Scientist: The target is a bacterial DUF3788 domain-containing protein: MNGGVMAVGVFTENEHEPTADEISTALGPAKPLWDELVQFIEENYQIAGEFLFYGKKYGWTRRYRKSGKALTSLFPAKGCFIAQVVLNPPQTEKALGANLSKSTLQMIKEAKAYHDGRWLFIKVASKQTLKDVKQLLLIKRKPVKK

The starting design is a 65-residue minibinder: MPDLSMEDLLDVVEALAEEKGMSKRERNEIIEEILSLYFEEDMPPIEIARPNPDLYKAYIRFIRQ

Folding the sequences together gives this model.
């Protein structure tokens, strides 16, 4: 399986960047989790997201970069969203030793290692998984706060 | 040469698109192509960039900083 998970967002046409209302409708019950993660990222890293299209297999994504380097990409989906995080080998080791849920740890262990690391596509539909994603972002890049 | 990441290549495409004034559609088409090569063809980032002179120059400049 390419990327360890065939994560497909719901907005799969380059010609149609989704509006805020379309994203909210797709997320449905996951909207509060999405809003919480967006707020966490923007407050802790002092950055804004940008929508990009990753092709028909993945769809439109809200991509975050800190100082020009990738942090995470968030793919709106139906009733959930996919948080994509890439961990290099040292970051993977740190994540495996962190206090993450069993399911997230298993996903990290099972992810295919590509040339630059493990590409995690994490389905977020619960507060526990959201908490795990926040921890992974902190492992990937230090926040701006002192 | 330092290890080259696909995330770095994506960052280079973003920077190149801004520098050249590329449309969002054109940038997205490049992103789709390079992601396909990386995930489906298991092609390393340096080999993805090499056939495109502007992309390759930008990539080399990026990793030299």
């Amino acid at each position: 399986m390419n990327g360890g998970v065939m994560a497909v967002g719901v907005f799969t046409e380059n010609e149609h960047e989704p509006t805020a209302d379309e994203i909210s409708t797709a997320l449905g019950p996951a909207k509060p989790l999405w809003d919480e993660l967006v707020q966490f990222i923007e407050e802790n890293y002092q950055i804004a997201g940008e929508f990009l299209f990753y092709g028909k297999k993945y769809g439109w994504t809200r991509r975050y970069r800190k100082s020009g380097k990738a942090l995470t990409s968030l793919f709106p989906a139906k009733g959930c969203f996919i948080a994509q995080v890439v961990l290099n080998p040292p970051q993977t080791e740190k994540a495996l030793g962190a206090n993450l849920s069993k399911s997230t740890l298993q996903m990290i262990k099972e992810a295919k290692a590509y040339h630059d690391g493990r590409w995690l596509f994490i389905k977020v539909a619960s507060k526990q998984t959201l908490k795990d994603v926040k921890q992974l972002l902190l492992i990937k890049r230090k926040p701006v706060k002192k | 040469m330092p290890d080259l990441s696909m995330e770095d290549l994506l960052d280079v495409v973003e920077a190149l698109a801004e520098e050249k004034g590329m449309s969002k559609r054109e940038r997205n088409e490049i992103i789709e192509e390079i992601l396909s090569l990386y995930f489906e063809e298991d092609m390393p980032p340096i080999e993805i960039a090499r056939p495109n002179p502007d992309l390759y120059k930008a990539y080399i400049r990026f990793i030299r900083q």

Where do they meet?

Colleague: The binder's first two helices lie against target strands and loops. The site offers aromatic residues, including Tyr54, Tyr58, Tyr114 and Trp119, and basic ones, including Lys57, Arg63 and Lys140. All structures and binding effects here are computed, not measured.

Scientist: How do the binder edits Met6Asn and Glu7Phe alter the interaction?

Colleague: They are predicted to diminish it. In the first helix, Met6 rests on target Trp119, while Glu7 forms a salt bridge with target Lys140. The variant has no reliable pose, but losing a greasy side chain and an acid could explain the drop.

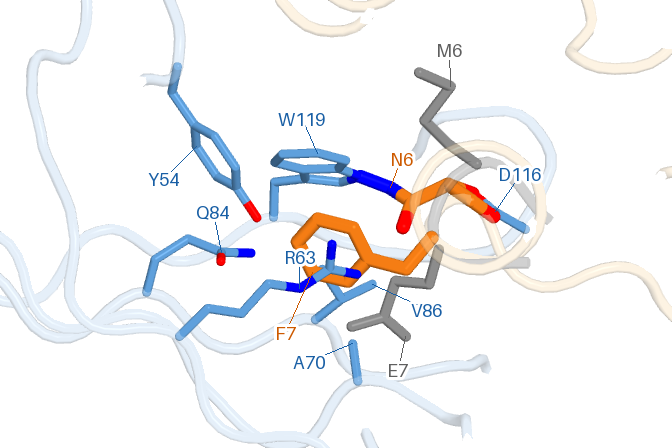
Glu7Phe and Met6Asn near target Ala70, Val86 and Trp119, with old side chains gray, new ones orange and target residues blue. Only one of the repeated predictions is pictured each time, with dashes for its possible hydrogen bonds; the description keeps to bonds found in a majority of the models.

Scientist: Are Glu7Arg and Ile31Glu a gain or a loss?

Colleague: Seemingly a large loss, with the predicted pose left uncertain. Arginine puts a positive charge where Glu7 pairs with target Lys140. In the second helix, glutamate puts a charge where Ile31 lies against target Tyr54. Either could be costly.

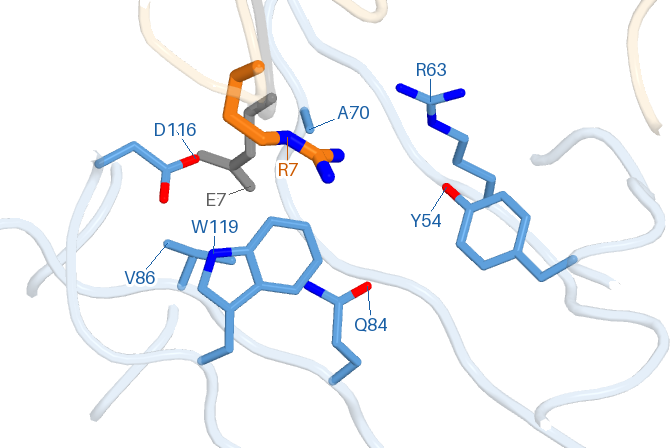
Glu7Arg near target Arg63, Ala70 and Val86.

Scientist: Is a variant with Ser5Lys, Glu14Asp and Glu40Trp worth synthesizing for tighter binding?

Colleague: No, it is predicted to bind far worse. Ser5 touches target Asp116, while Glu14 and Glu40 pair with target Arg63 and Lys57. Aspartate has less reach and tryptophan no charge, so both salt bridges may suffer, though no dependable pose shows it.

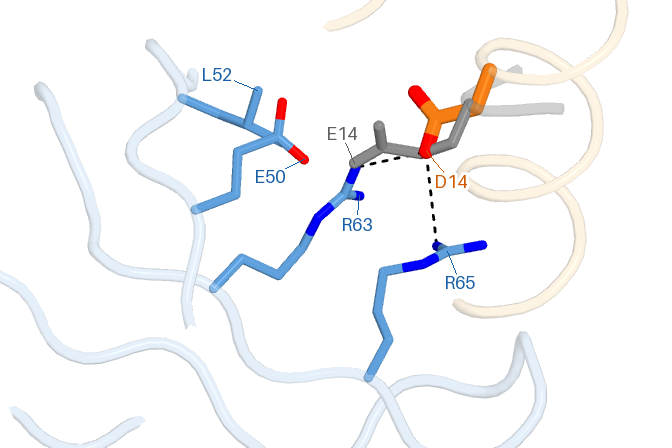
Glu14Asp near target Glu50, Leu52 and Arg63.

Scientist: How does a step with Glu7Ala, Asp42Glu and Pro45Val compare with the working design?

Colleague: Its predicted affinity falls short. Alanine cannot keep Glu7's bridge to target Lys140. Asp42, in a loop, hydrogen-bonds through its backbone to target His115, and Pro45 leans on that histidine. With the new placement unclear, no single edit takes the blame.

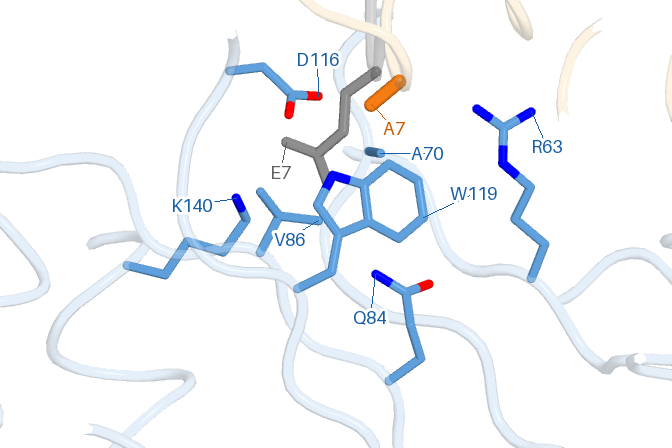
Glu7Ala near target Ala70, Val86 and Lys140.

Scientist: Leu10Phe, Glu18Arg and Phe39Tyr: keep or toss?

Colleague: Toss; predicted binding worsens. Leu10 only grazes the target, and Glu18 makes no lasting contact. Phe39 nestles among target Tyr58, Tyr114 and Trp119, where an added hydroxyl may be unwelcome. That is a guess, since the variant's pose is unresolved.

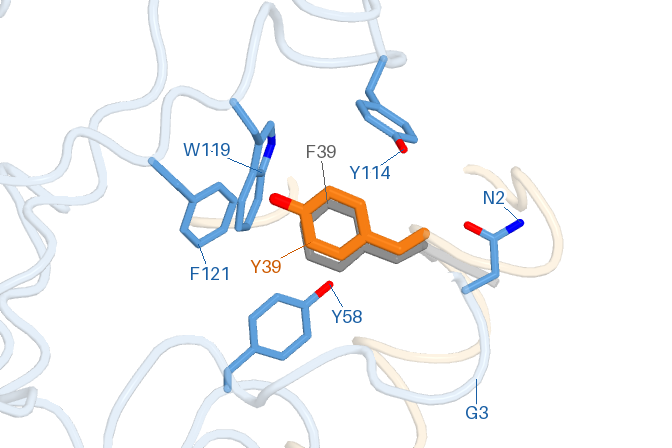
Phe39Tyr near target Tyr58, Tyr114, Trp119 and Phe121.

Scientist: Should Leu10Thr, Glu18Asp and Tyr38Ile go into affinity maturation?

Colleague: No; they are expected to undermine binding badly, and they give no trustworthy pose. Tyr38 is the likeliest source of trouble. It packs against target Tyr114 and Trp119 and hydrogen-bonds to Asp116 and Trp119. Isoleucine has neither ring nor hydroxyl.

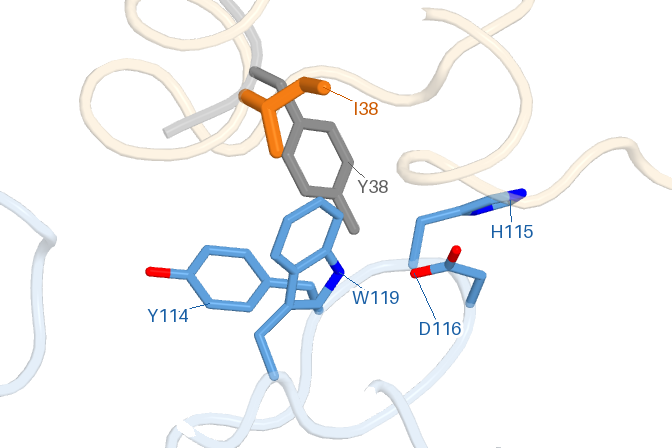
Tyr38Ile near target Tyr114, Asp116 and Trp119.

Scientist: What do Met1Asn, Ser36Asp and Pro51Leu do to the interaction?

Colleague: They enhance it in the prediction, so all three enter the working design. Ser36, in the second helix, has no stable partner, whereas Asp36 forms a salt bridge with target Lys57. Positions 1 and 51 stay off the interface. Elsewhere, binder Asp42 gains a bridge to target Lys112, and Tyr38 settles against target Asp116. The added charge pairing may help, but no edit is isolated.

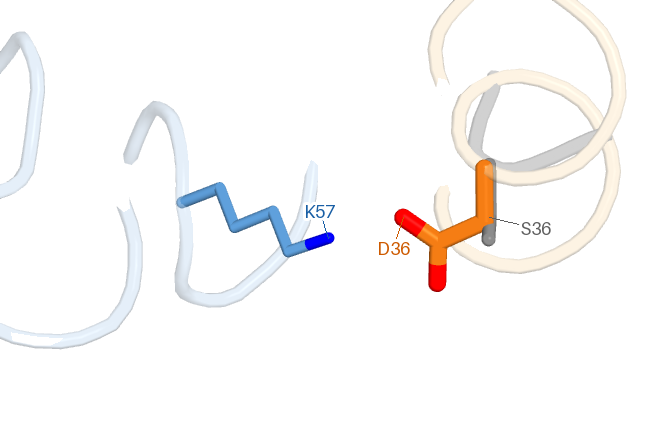
Ser36Asp beside target Lys57.

Scientist: Gain or loss for Glu7Thr, Arg25Tyr and Asp42Gly?

Colleague: A predicted loss. Thr7 gains a backbone hydrogen bond to target Arg63 but loses target Val86 and Lys140. Tyr25 trades the salt bridge with target Glu15 for contacts with target Asn14. Gly42 gives up target Lys112. The new contacts apparently cannot replace the charge pairs.

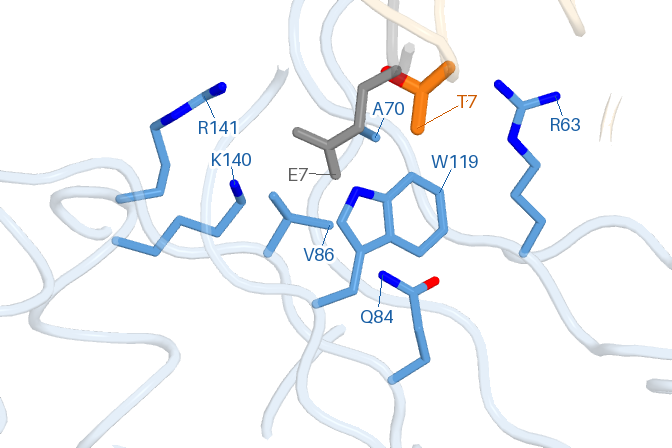
Glu7Thr near target Arg63, Val86 and Lys140.

Scientist: Would Glu7Ile, Glu14Trp and Asn28Phe be worth making?

Colleague: No, binding is modelled as far worse, with no convincing pose. All three turn polar side chains hydrophobic. Glu7's bridge to target Lys140 and Asn28's hydrogen bond to target Asn14 become impossible. Removing Glu14's charge from beside target Glu50 might help, but tryptophan may be too bulky there.

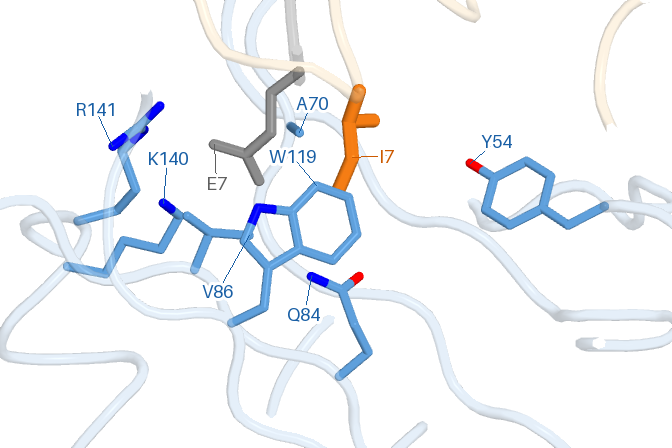
Glu7Ile near target Ala70, Val86 and Lys140.

Scientist: How do Met6His, Arg25His and Asp42Tyr measure up?

Colleague: They fall far short of the working design in predicted affinity. Met6 loses the flexible chain that lies on target Trp119. Histidine is a poor stand-in for Arg25's charge at target Glu15, and tyrosine cannot form Asp42's bridge to target Lys112. These are inferences, as the new arrangement is uncertain.

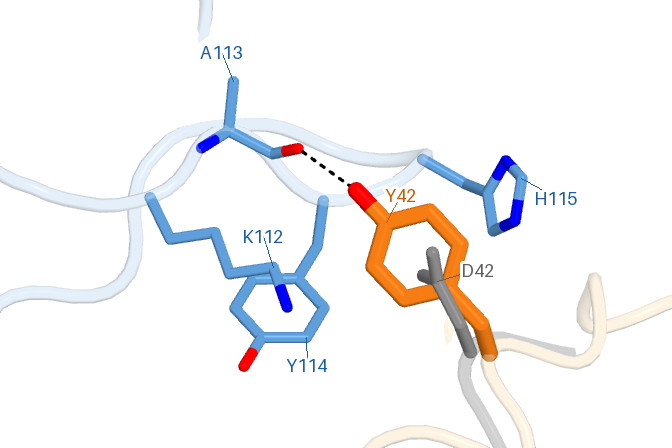
Asp42Tyr near target Lys112, Tyr114 and His115.

Scientist: Keep or toss Leu35Arg, Tyr38Lys and Phe39Tyr?

Colleague: Toss; predicted binding worsens sharply, and no clear pose emerges. Leu35 covers target Tyr54, while Tyr38 and Phe39 meet target Tyr114 and Trp119. Charged side chains on this face would probably have to shed water, and would bring positive charge to an already basic site.

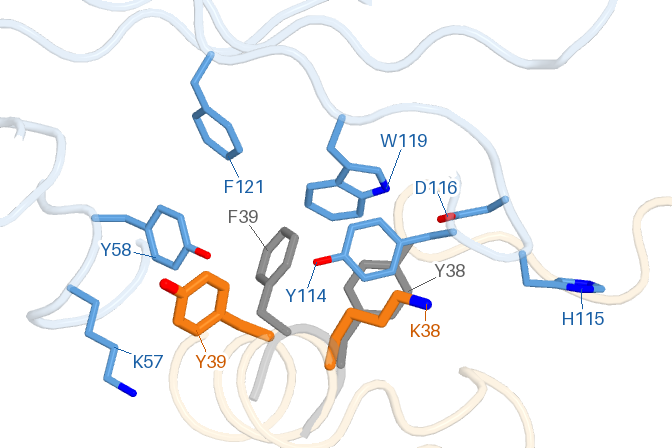
Tyr38Lys and Phe39Tyr near target Tyr58, Tyr114 and Trp119.

Scientist: Do Asp11Glu, Arg25Lys and Glu32Gln belong in a maturation round?

Colleague: No; they seem to weaken binding in the prediction. Asp11 bridges target Arg63 and Arg65, but the longer Glu11 keeps only Arg65 and touches target Gly68. Lys25 loses the bridge to target Glu15. Gln32 preserves the contacts with target Gly55 and the Lys56 backbone. Keeping a charge evidently does not guarantee keeping its partner.

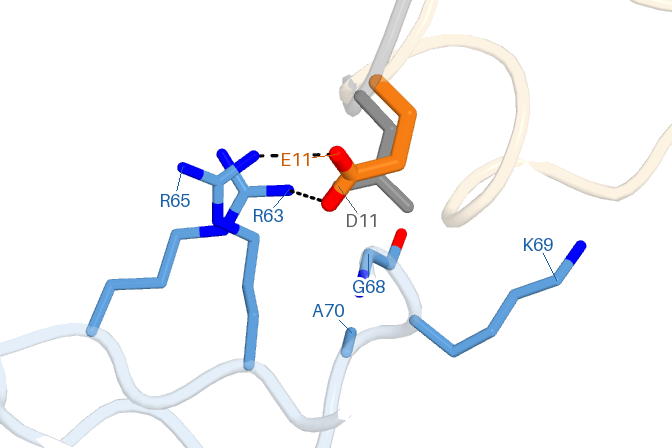
Asp11Glu near target Arg63, Arg65 and Gly68.

Scientist: How is the interaction affected by Asn28Tyr and Pro45Lys?

Colleague: It is predicted to be greatly diminished. Asn28 fits against target Phe53 while hydrogen-bonding to target Asn14, and a ring may crowd that spot. Pro45 only brushes the target, but replacing it could change the start of the third helix. The pose is too doubtful to decide.

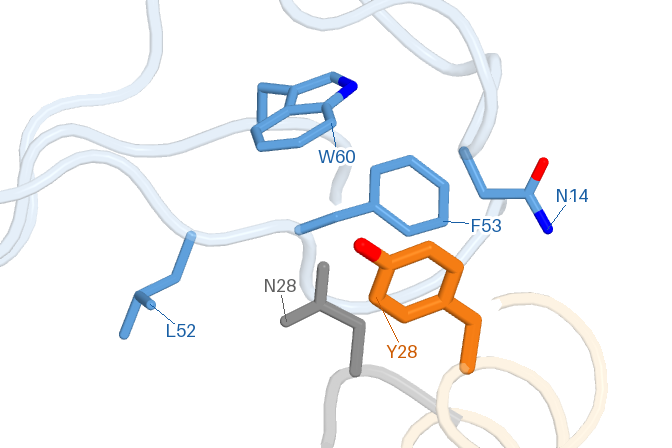
Asn28Tyr near target Asn14, Leu52 and Phe53.

Scientist: Do Asp11Ala, Asp36Tyr and Pro44Ala amount to a gain or a loss?

Colleague: Neither; a predicted wash, so the working design stays. Ala11 loses the bridges to target Arg63 and Arg65, and Tyr36 the one to target Lys57, while Ala44 still touches target His115. The contacts don't explain this tolerance. It cautions against crediting Asp36 for the earlier gain, or blaming Glu11 alone for the earlier loss.

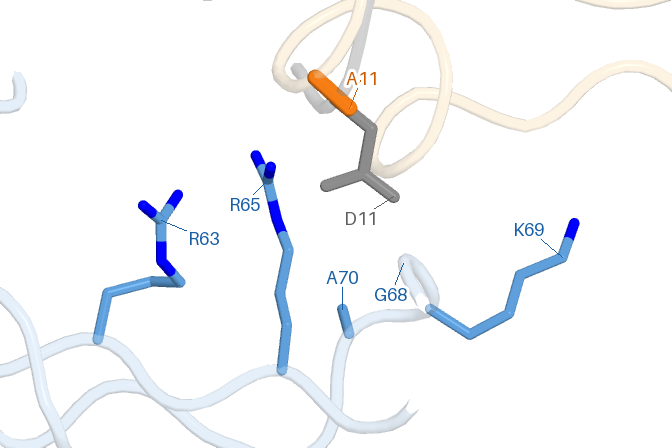
Asp11Ala near target Arg63 and Arg65.

Scientist: Is the combination of Glu29Arg, Ile31Leu and Tyr38Leu worth synthesizing?

Colleague: No, it is expected to bind worse. Position 29 hardly engages the target either way, and Leu31 keeps target Tyr54 while adding Leu52. Leu38, however, loses Tyr38's packing and hydrogen bonds, and binder Asp42 and Pro44 let go of target Lys112 and His115. That suggests the tyrosine steadies this end of the interface.

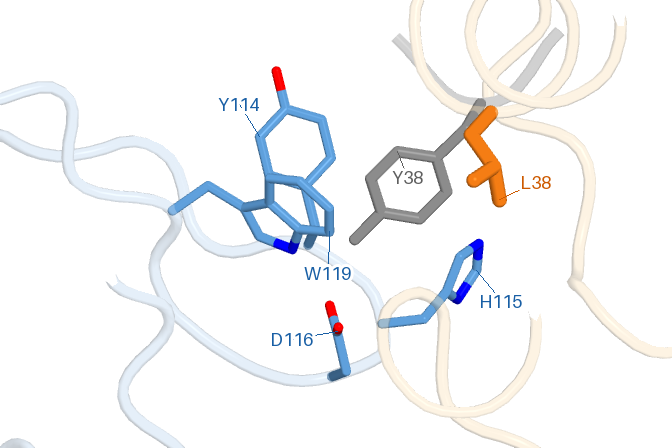
Tyr38Leu near target Tyr114, Asp116 and Trp119.

Scientist: Where do Asn28Met, Phe39His and Glu40Lys stand against the working design?

Colleague: Below it in predicted affinity, and without a well-defined pose. Methionine lacks Asn28's amide for bonding to target Asn14. Histidine brings a smaller, more polar ring to the target's aromatic cluster. Lys40 may repel target Lys57, which Glu40 attracts.

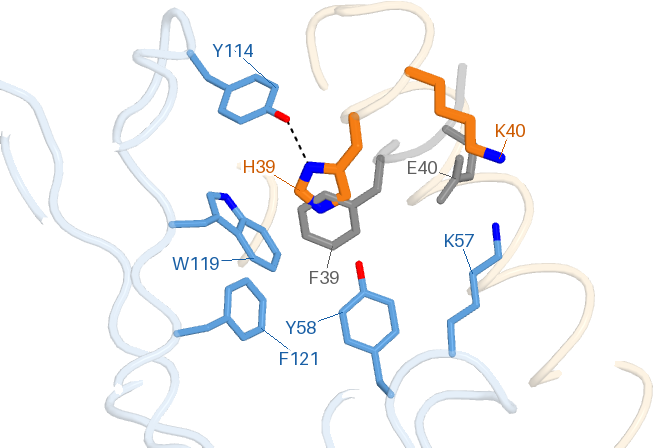
Phe39His and Glu40Lys near target Lys57, Tyr58 and Trp119.

Scientist: Ser5Thr and Phe39Trp: keep or toss?

Colleague: Keep; predicted binding improves, and both join the working design. Thr5 touches target Asp116 as serine does. Trp39 retains target Tyr58, Tyr114 and Trp119 and also reaches Phe121, perhaps filling the cluster more fully. Binder Arg27 gains a hydrogen bond to the backbone of target Phe51, and Ile31 picks up target Leu52. The edits share the credit.

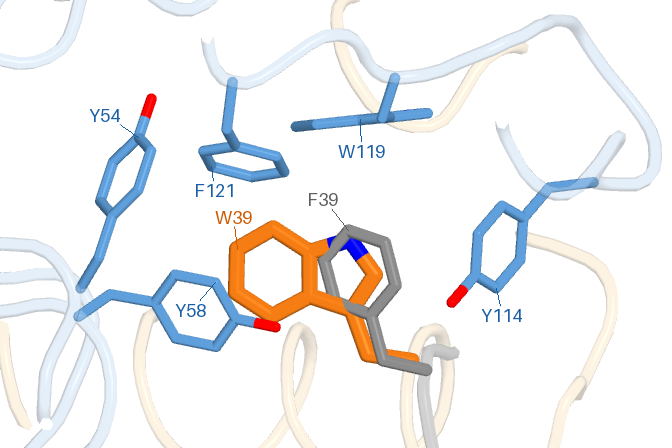
Phe39Trp near target Tyr58, Tyr114, Trp119 and Phe121.

Scientist: Should Gly21Asn, Ile31Val and Trp39Phe go into the maturation round?

Colleague: Yes; they boost predicted binding and are carried forward. Asn21, in a loop, stays clear of the target, as glycine does. Val31 keeps target Tyr54 but loses Leu52, and Phe39 gives up target Phe121, so tryptophan's extra reach is dispensable. Binder Lys24 and Arg27 gain hydrogen bonds with target Asn14 and the Phe53 backbone, while Glu14 and Lys24 lose salt bridges. The contacts don't clearly explain the gain, though the smaller side chains may let the helix seat differently.

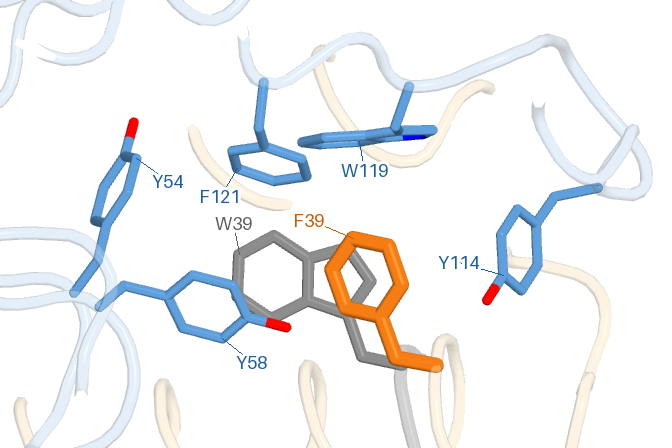
Trp39Phe near target Tyr58, Tyr114, Trp119 and Phe121.

Scientist: Which design is best overall?

Colleague: The one from that step: NPDLTMEDLLDVVEALAEEKNMSKRERNEIVEEILDLYFEEDMPPIEIARLNPDLYKAYIRFIRQ

It carries Met1Asn, Ser5Thr, Gly21Asn, Ile31Val, Ser36Asp and Pro51Leu. It is predicted to bind far better than the start, with a confidently modelled interface.

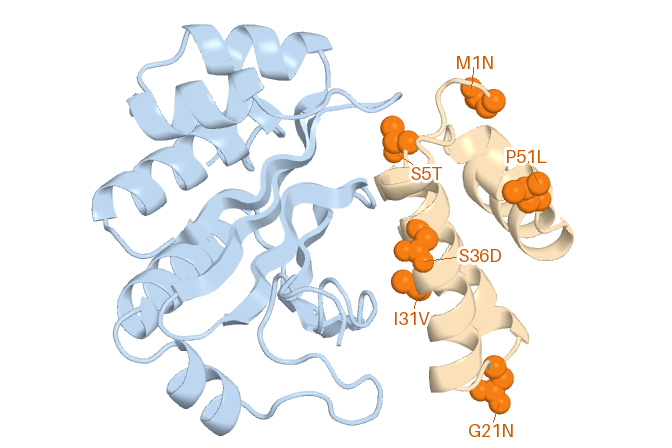
The whole final complex, with the target pale blue, the binder pale orange and side chains that differ from the start as orange spheres.

Scientist: So what does this target want from a binder?

Colleague: The predictions favor a hydrophobic face edged with acids, though every step combines edits, so individual roles are inferred. Binder Tyr38 supplies both packing and hydrogen bonds around target Tyr114, Asp116 and Trp119. Position 39 suits phenylalanine or tryptophan. Met6 rests on target Trp119, while Leu35 and valine or isoleucine at 31 cover target Tyr54.

Around that face, they favor Glu7 toward target Lys140, Glu40 toward target Lys57 and Asp42 toward target Lys112, along with a compact, polar Asn28 and arginine at 25. The acids at 11 and 36 look more negotiable. They disfavor removing Glu7's charge, enlarging position 28, replacing Tyr38, putting tyrosine or histidine at 39, and bringing charges onto the hydrophobic face.